# Reviewing a minibinder against an archaeal DUF424 protein

The binder covered an exposed strand edge at the C-terminus of an archaeal DUF424 domain-containing protein, along with a charged loop and an aromatic helical patch nearby. The third strand of the 70-residue minibinder paired with that edge, its first strand met the loop, and its second helix lay against the patch.

Target sequence: MKVHESEKSVVVALCDKGLIGKVLEEGDIVLDLKNYAYFYKGKEVGEAEAKAAIGCATSLNLVGIKSVALGEKLGWVKKRDVRKIGGVPHAQAYII

Starting binder: MRISVYKKDGTLLAEVELDDDVSVETIANVMKYFKRKYASDGSRLIVQIPSESNGFPPFMPPKLQELLNQ

Predicted structure:
Amino acid sequence: MKVHESEKSVVVALCDKGLIGKVLEEGDIVLDLKNYAYFYKGKEVGEAEAKAAIGCATSLNLVGIKSVALGEKLGWVKKRDVRKIGGVPHAQAYII
Amino acid sequence: MRISVYKKDGTLLAEVELDDDVSVETIANVMKYFKRKYASDGSRLIVQIPSESNGFPPFMPPKLQELLNQ
């Protein structure tokens, strides 16, 4: 989990363990977790810590079955708007 | 790309289709419009944006949040 914090924003990037360094493809869509590893890779966290970070977020970027399912469980992500890329779900949301 | 706007309770308030190559500034302006329209009372909205056809540039979430805070 990586938290990108600025003066007025808290961006929570959460990626399932083992996906960092992979390049996922689905048709013309590419999710490059190798070149964008810096956006997701930070602290390894359990569900409780991830939930707390998500609760403070102004935006979310979630990759993987577990990460996206947590966002759905907490009501921040709607399944209809989740896209699978190479079989891996990805979701992003903004709290405005 | 499809931009979906929800209340926290899960109610879908709005849905708009934009070209996949629109700028971050255009996305921010659309989101500001929906905030003015549906959240003028200070309530919070959830805006969900699915993955784009060219992948997701990681600089966009911080940049978009910066534009929304203006």
């Amino acid at each position: 989990m990586k938290v990108h914090e600025s003066e007025k924003s808290v961006v929570v990037a959460l990626c399932d363990k083992g996906l960092i360094g992979k390049v996922l493809e689905e048709g013309d869509i590419v999710l490059d977790l190798k070149n964008y590893a810096y956006f997701y890779k930070g602290k390894e966290v359990g569900e409780a810590e991830a939930k707390a970070a998500i609760g403070c977020a102004t935006s979310l970027n979630l990759v993987g079955i577990k990460s996206v399912a947590l966002g759905e469980k907490l009501g921040w992500v709607k399944k209809r708007d989740v896209r699978k890329i190479g079989g891996v779900p990805h979701a992003q949301a903004y709290i405005i | 790309m499809r931009i979906s706007v929800y209340k926290k309770d899960g109610t879908l308030l709005a849905e708009v289709e934009l070209d996949d190559d629109v700028s971050v500034e255009t996305i921010a302006n659309v989101m500001k419009y929906f905030k003015r329209k549906y959240a003028s009372d200070g309530s919070r909205l959830i805006v969900q944006i699915p993955s784009e056809s060219n992948g997701f540039p990681p600089f966009m979430p911080p940049k978009l949040q910066e534009l929304l805070n203006q």

All structures and effects described here were computed from predictions of the interface, not measured. Each round applied its swaps to the template, meaning the best design up to that point.

## 1. Gln48Asn and Gly55Asn

Binder Gln48, in the third strand, touched target Val77 and Asp81 and hydrogen-bonded to the loop's backbone; Gly55 had no stable partner. The pair was predicted to be beneficial and became the template. Asn48 bonded to the backbone of target Trp76 and Lys78, while Asn55 grazed Gln92. The shorter amide may have fitted the loop better, though neither swap was tried alone.

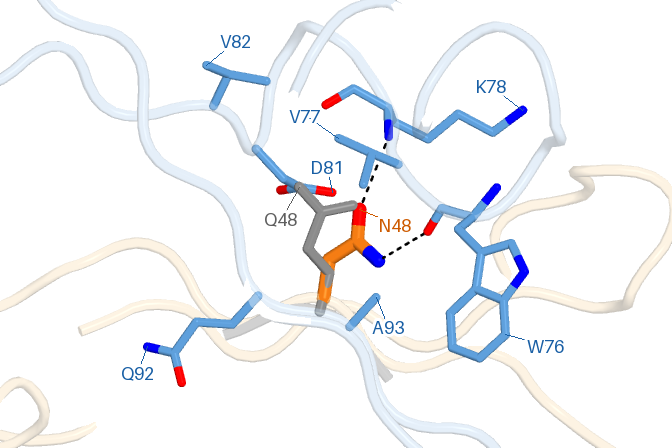
Gln48Asn near target Trp76, Lys78 and Asp81, with the old side chain gray, the new one orange and target residues blue. The close-ups each come from a single predicted structure, whose polar contacts are dashed; the description keeps to bonds found in a majority of the models.

## 2. Lys35Arg, Asn48Glu, Pro50Met and Leu64Phe

Binder Lys35 met target Ile96, Asn48 and Pro50 met Asp81, and Leu64 met Tyr94. Predicted affinity hardly moved, so the template stayed. Arg35 and Phe64 kept their partners, and Met50 also reached target Arg83. Glu48 packed more widely but brought negative charge close to target Asp81, possibly cancelling any gain.

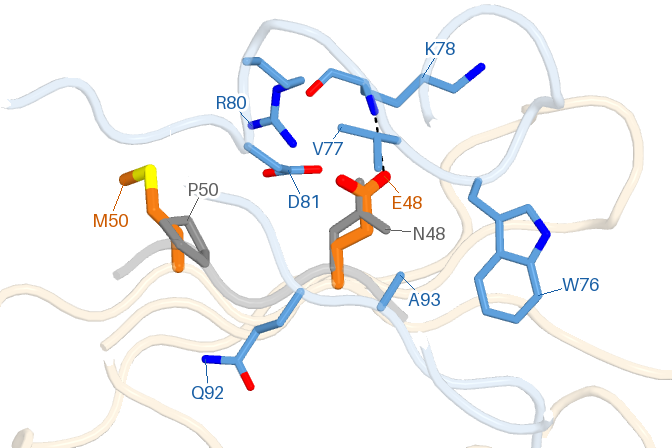
Asn48Glu and Pro50Met beside target Val77, Lys78 and Asp81.

## 3. Arg2Asn, Glu15Gln and Ile46Val

Binder Arg2 and Glu15 formed salt bridges with target Asp81 and Arg80, respectively, and Ile46 rested against Trp76 and Ile95. These swaps were predicted to be neutral and were not kept. Asn2 lost contact, Gln15 hydrogen-bonded to target Arg80, and Val46 preserved the packing. The salt bridges apparently offered little net benefit.

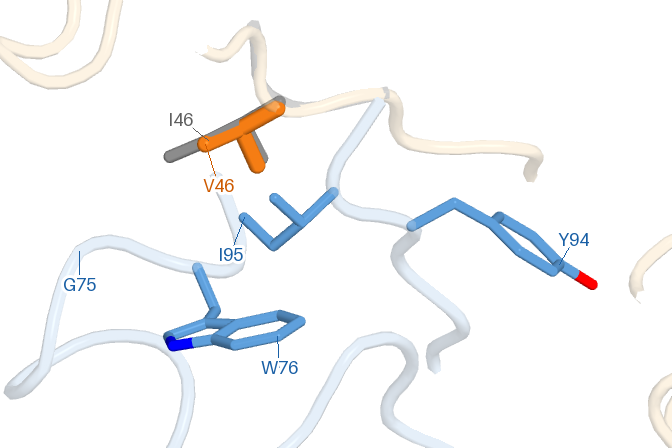
Ile46Val beside target Trp76 and Ile95.

## 4. Leu45Ile and Leu64Val

Binder Leu45 paired backbones with target Ile96, and Leu64, in the second helix, leaned on Tyr94. The variant was expected to be a weaker binder and was dropped. Both contacts survived, but binder Pro62 left target Phe39 and Gln65 lost its bond to Ser59. Valine, shorter and less suited to helices, may have unsettled this segment.

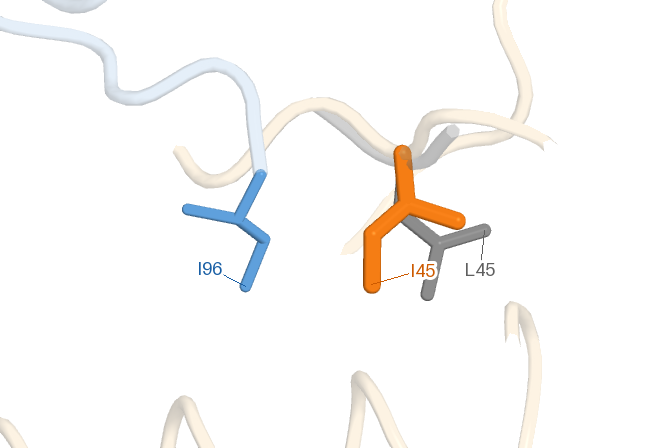
Leu45Ile next to target Ile96.

## 5. Leu45Ile, Phe56Trp, Pro58Arg and Pro61Glu

Binder Leu45 touched target Ile96, Phe56 touched Leu31 and His90, and Pro58 and Pro61 met Tyr36 and Phe39. The prediction was neutral, leaving the template unchanged. Trp56 spread across target Leu31, Asp32, Tyr36 and Tyr40, perhaps compensating for Arg58 and Glu61, which found no lasting partners. Ile45 kept its contacts, and its tolerance here cast suspicion on Leu64Val in round 4.

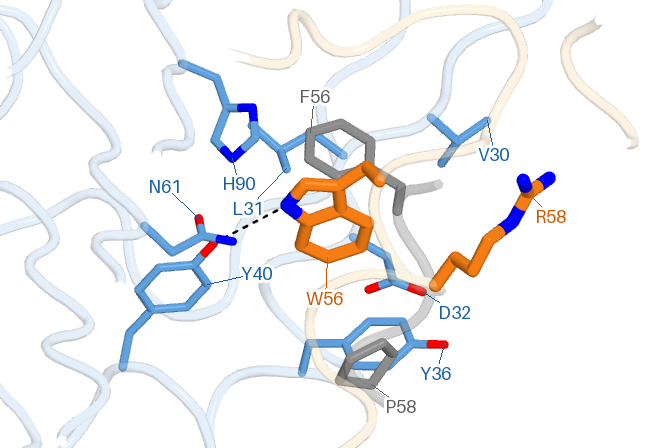
Phe56Trp and Pro58Arg near target Leu31, Tyr36 and Tyr40.

## 6. Leu12Met, Ser43Asp and Gln65Glu

Binder loop residues Leu12 and Ser43 brushed target Arg80 and Ile96, while Gln65 hydrogen-bonded to Thr58 and Ser59. Affinity was expected to stay about level, and the template stood. The loop positions remained peripheral. Glu65 kept both bonds, probably because glutamate shares glutamine's reach and also accepts hydrogen bonds.

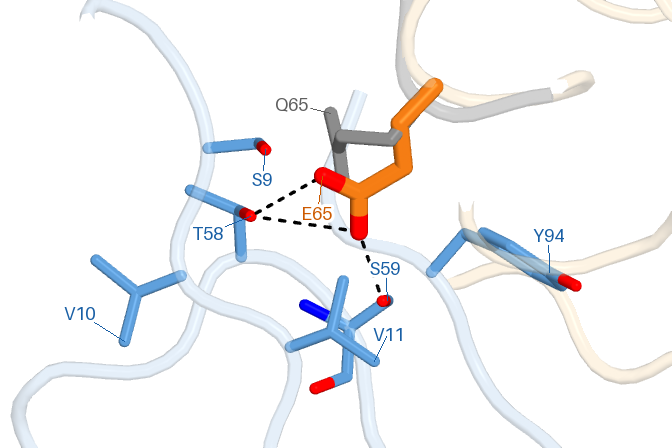
Gln65Glu among target Ser9, Thr58, Ser59 and Tyr94.

## 7. Asn48Arg, Ile49Leu and Met60Tyr

Binder Asn48 bonded to the target loop, Ile49 paired with Gln92 and touched Tyr94, and Met60 skimmed Gln92. The swaps were expected to reduce affinity and were discarded. Arg48 lost the loop bonds, Leu49 lost the backbone pairing, and Tyr60 made no consistent contact, suggesting a poorly seated third strand.

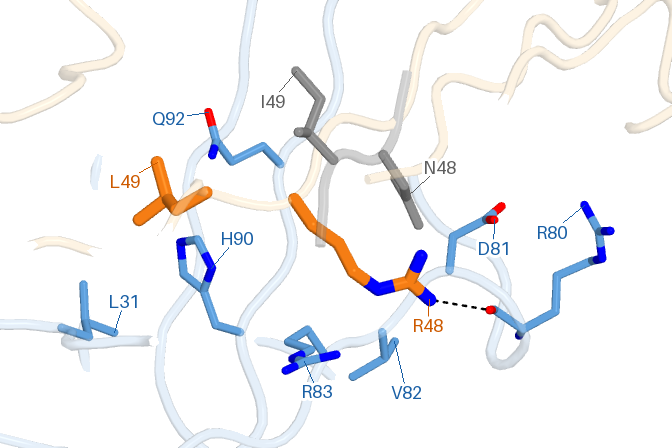
Asn48Arg and Ile49Leu near target Asp81 and Gln92, with the old binder overlaid on the new pose.

## 8. Arg2Tyr, Leu45Phe and Ile49Met

Binder Arg2 bridged to target Asp81, while Leu45 and Ile49 paired with Ile96 and Gln92. This round was predicted to be strongly deleterious and was not adopted. The binder could not be placed reliably, so no contacts explained the loss. Altering both ends of the paired strand was one possible cause.

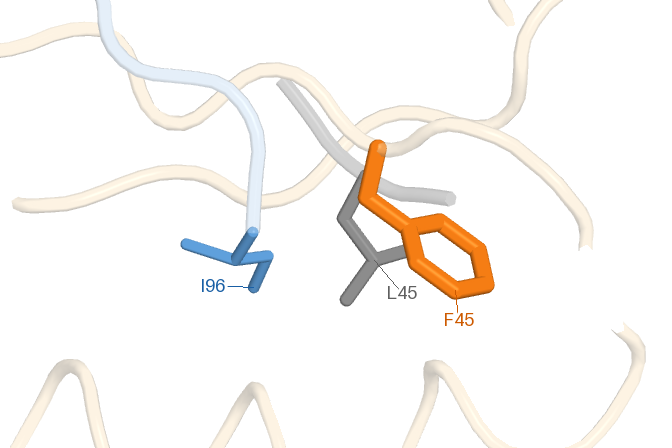
Leu45Phe with target Ile96.

## 9. Glu52Asp, Pro58Ile and Gln65Glu

Binder Glu52 formed a salt bridge with target Arg83, Pro58 touched Tyr36, and Gln65 bonded to Thr58 and Ser59. An about equally strong binder was predicted, so nothing carried forward. Ile58 reached target Leu31 and His90, and Glu65 kept its bonds. Asp52 lost the bridge, perhaps offsetting the new packing.

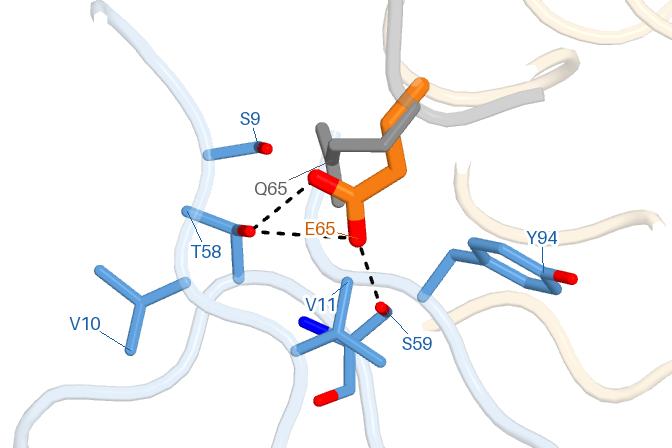
Gln65Glu beside target Val11, Thr58 and Ser59.

## 10. Glu52Asp, Pro57Met and Pro62Phe

Binder Glu52 bridged to target Arg83, Pro57 lacked a regular partner, and Pro62 touched Phe39. Expected to enhance affinity, all three swaps entered the template. Asp52 held the bridge this time, Met57 grazed target Tyr36, and Phe62 covered His4, Val11 and Phe39. The ring's broader coverage plausibly helped, as might removing helical prolines, but neither effect was isolated.

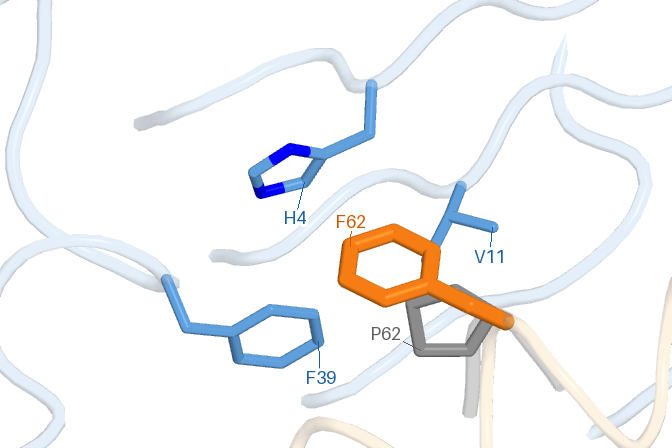
Pro62Phe against target His4, Val11 and Phe39.

## 11. Asn48Arg and Leu68Phe

Binder Asn48 bonded to the backbone of target Trp76 and Lys78, and Leu68 lay against Ile96. The pair was predicted to be deleterious and was set aside. Phe68 kept its partner, while Arg48 bonded to the backbone of target Gly75 and Trp76. As in round 7, binder position 49 lost its pairing with target Gln92, suggesting that bulky arginine displaced the strand.

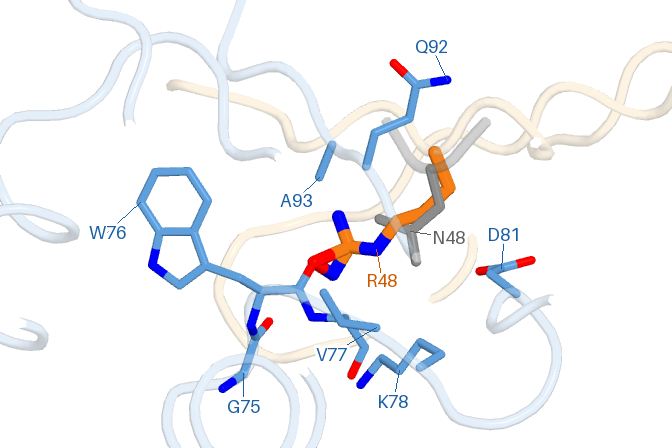
Asn48Arg near target Gly75, Trp76 and Asp81.

## 12. Asn54Pro, Pro58Ile, Phe59Ala and Pro61Thr

In the binder's second helix, Asn54 bonded to the backbone of target Asp28 and Val30, Pro58 and Pro61 touched the aromatic patch, and Phe59 had no steady partner. The result was expected to be a stronger binder and became the template. Pro54 settled against target Ile29, Leu31, Ile85 and His90, and Ile58 spanned Tyr36, Phe39 and Tyr40. Ala59 reached target Tyr36, Thr61 added Val11, and binder Asn55 gained bonds to the backbone of Val30 and Asp32. Together the swaps seemed to seat the helix better on nonpolar surface.

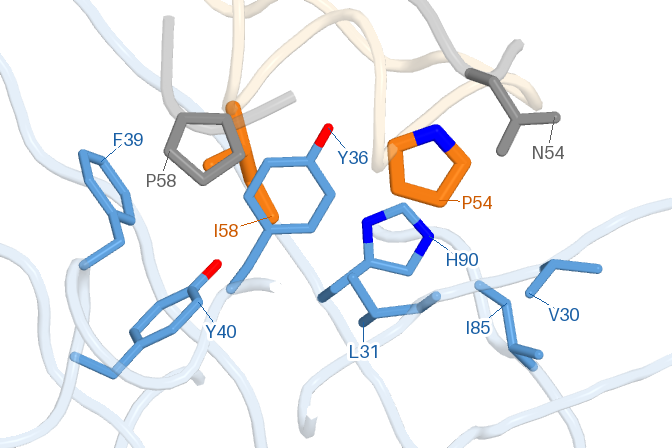
Asn54Pro and Pro58Ile near target Leu31, Tyr36, Phe39 and Tyr40, with the old binder overlaid on the new pose.

## 13. Lys7Arg, Leu12Tyr and Pro50Val

Binder Lys7 made no lasting contact, Leu12 brushed target Arg80, and Pro50 touched Asp81 and Arg83. These swaps were predicted to be beneficial and were carried forward. Their own contacts stayed alike, but binder Gly10 and Ser51 gained backbone-mediated bonds to target Lys78 and Arg83. Valine suits strands better than proline and may have steadied this one, though the contacts singled out no swap.

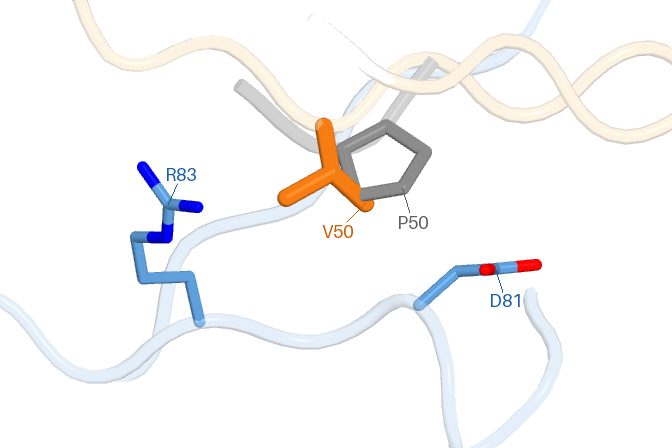
Pro50Val beside target Asp81 and Arg83.

## 14. Asp52His, Asn55Asp and Gln65Asp

Binder Asp52 bridged to target Arg83, Asn55 bonded to the backbone of Val30 and Asp32, and Gln65 bonded to Thr58 and Ser59. The combination was expected to reduce affinity sharply, so the template stayed. His52 traded the bridge for a hydrogen bond, Asp55 lost the target Val30 bond, and Asp65 touched only Ser9. Aspartate probably lacked the hydrogen-bond donor at 55 and the reach at 65.

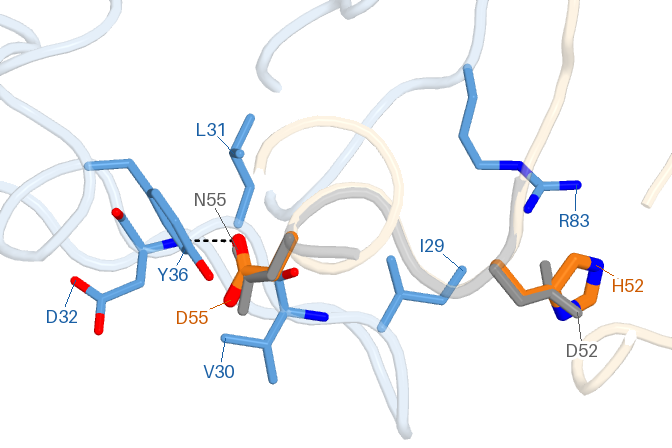
Asn55Asp and Asp52His near target Val30, Asp32 and Arg83.

## 15. Leu45Ala, Ile49Phe and Asn55Leu

Binder Leu45 and Ile49 packed along the target's edge strand, and Asn55 bonded to the backbone of Val30 and Asp32. A much weaker binder was predicted, and the swaps were dropped. Strand pairing persisted, but Leu55 lost those hydrogen bonds, and binder Met31 and Leu68 left target Ile96. Both the missing amide and looser packing may have contributed.

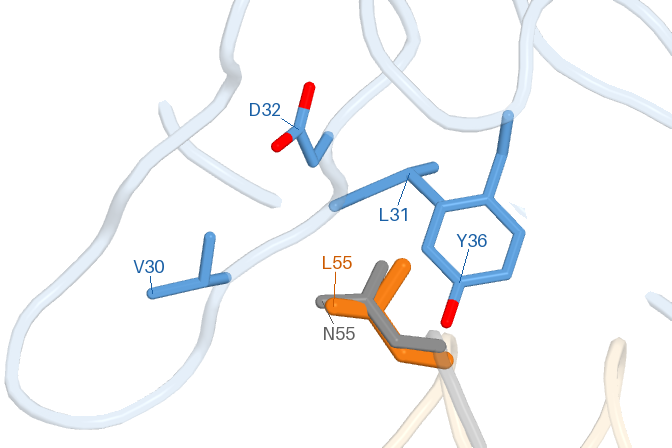
Asn55Leu beside target Val30, Asp32 and Tyr36.

## 16. Ile49Val, Ser51Pro and Asp52Tyr

Binder Ile49 rested on target Gln92 and Tyr94, while Ser51 and Asp52 engaged Arg83. Predicted to be deleterious, this round was not retained. Pro51 preserved the backbone-mediated bond, but Val49 stopped packing against target Gln92 and Tyr52 gave up the salt bridge. Either loss could have mattered.

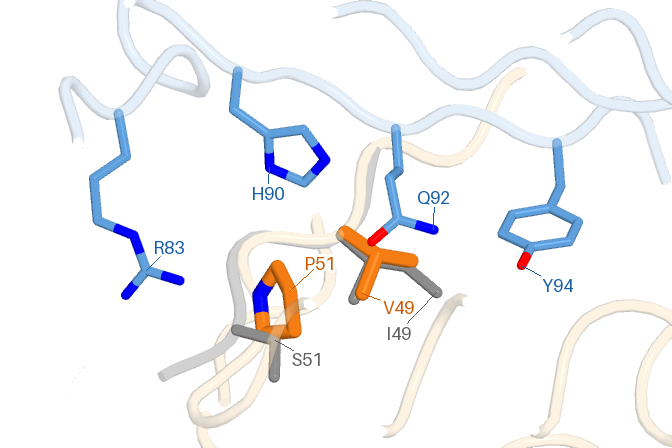
Ile49Val and Ser51Pro near target Arg83, Gln92 and Tyr94.

## 17. Tyr6Glu, Ile58His and Gln65Met

Binder Tyr6 bonded to target Arg80 and Asp81, Ile58 covered the aromatic patch, and Gln65 bonded to Thr58 and Ser59. The swaps were expected to reduce affinity greatly and were discarded. Glu6 bridged to target Lys78 and Arg80 but sat near like-charged Asp81. His58 bonded to target Tyr40, while Met65 packed without hydrogen bonds. Repulsion and lost bonds may have outweighed the new contacts.

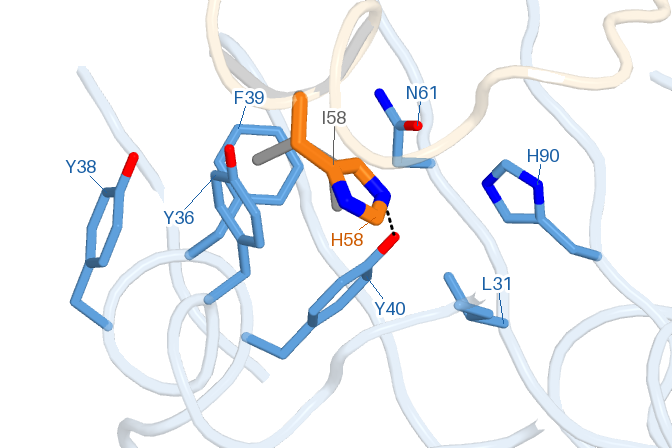
Ile58His among target Tyr36, Phe39 and Tyr40.

## 18. Arg44Asn, Ile58Met and Gln65Leu

Binder Arg44 touched target Ile95, Ile58 lay on the aromatic patch, and Gln65 bonded to Thr58 and Ser59. The set was predicted to be strongly deleterious, leaving the template in place. Asn44 and Met58 kept their partners, but Leu65 lost both bonds. That loss echoed rounds 14 and 17, implicating position 65 without isolating it.

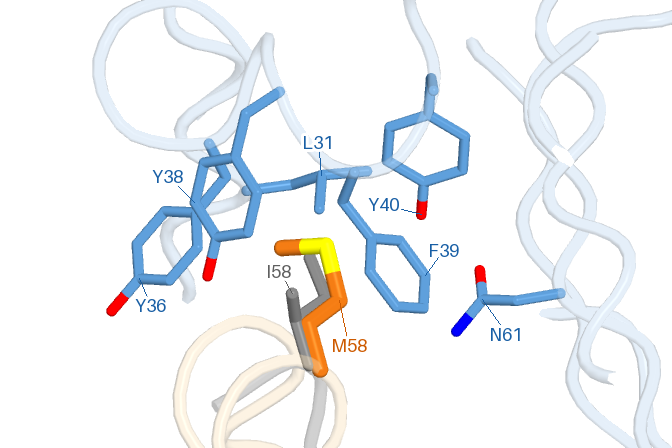
Ile58Met among target Tyr36, Phe39 and Tyr40.

## The best design and what the predictions favor

The round 13 template, combining the swaps of rounds 1, 10, 12 and 13, was best overall and was expected to be a far stronger binder than the start. Its interface was predicted with confidence.

Final binder: MRISVYRKDGTYLAEVELDDDVSVETIANVMKYFKRKYASDGSRLIVNIVSDSPNFMIAMTFKLQELLNQ

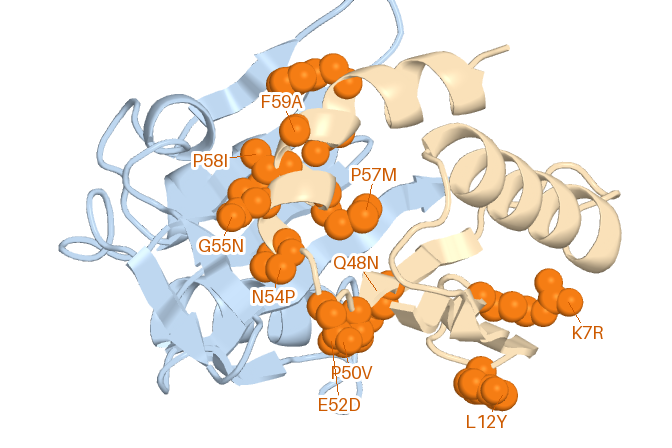
The whole final complex, with the target pale blue, the binder pale orange and side chains that differ from the start as orange spheres.

Because swaps always came in groups, preferences at single positions remain inferences. The predictions favor a binder strand whose Leu45, Val47 and Ile49 pair with target Ile96, Tyr94 and Gln92. Around it, they favor a compact amide at 48 for the loop backbone, valine at 50, an acid at 52 facing target Arg83, and Tyr6 against the charged loop.

Along the binder's second helix, they favor nonpolar Pro54, Ile58 and Phe62 over the surface formed by target Leu31, Tyr36, Phe39 and Val11. Polar anchors accompany that packing: Asn55 for the target backbone, and glutamine or glutamate at 65 for target Thr58 and Ser59.

The changes to avoid are those that recurred in designs predicted to bind more weakly: arginine at binder position 48, replacement of Ile49, loss of the amide at 55, and a shortened or nonpolar side chain at 65.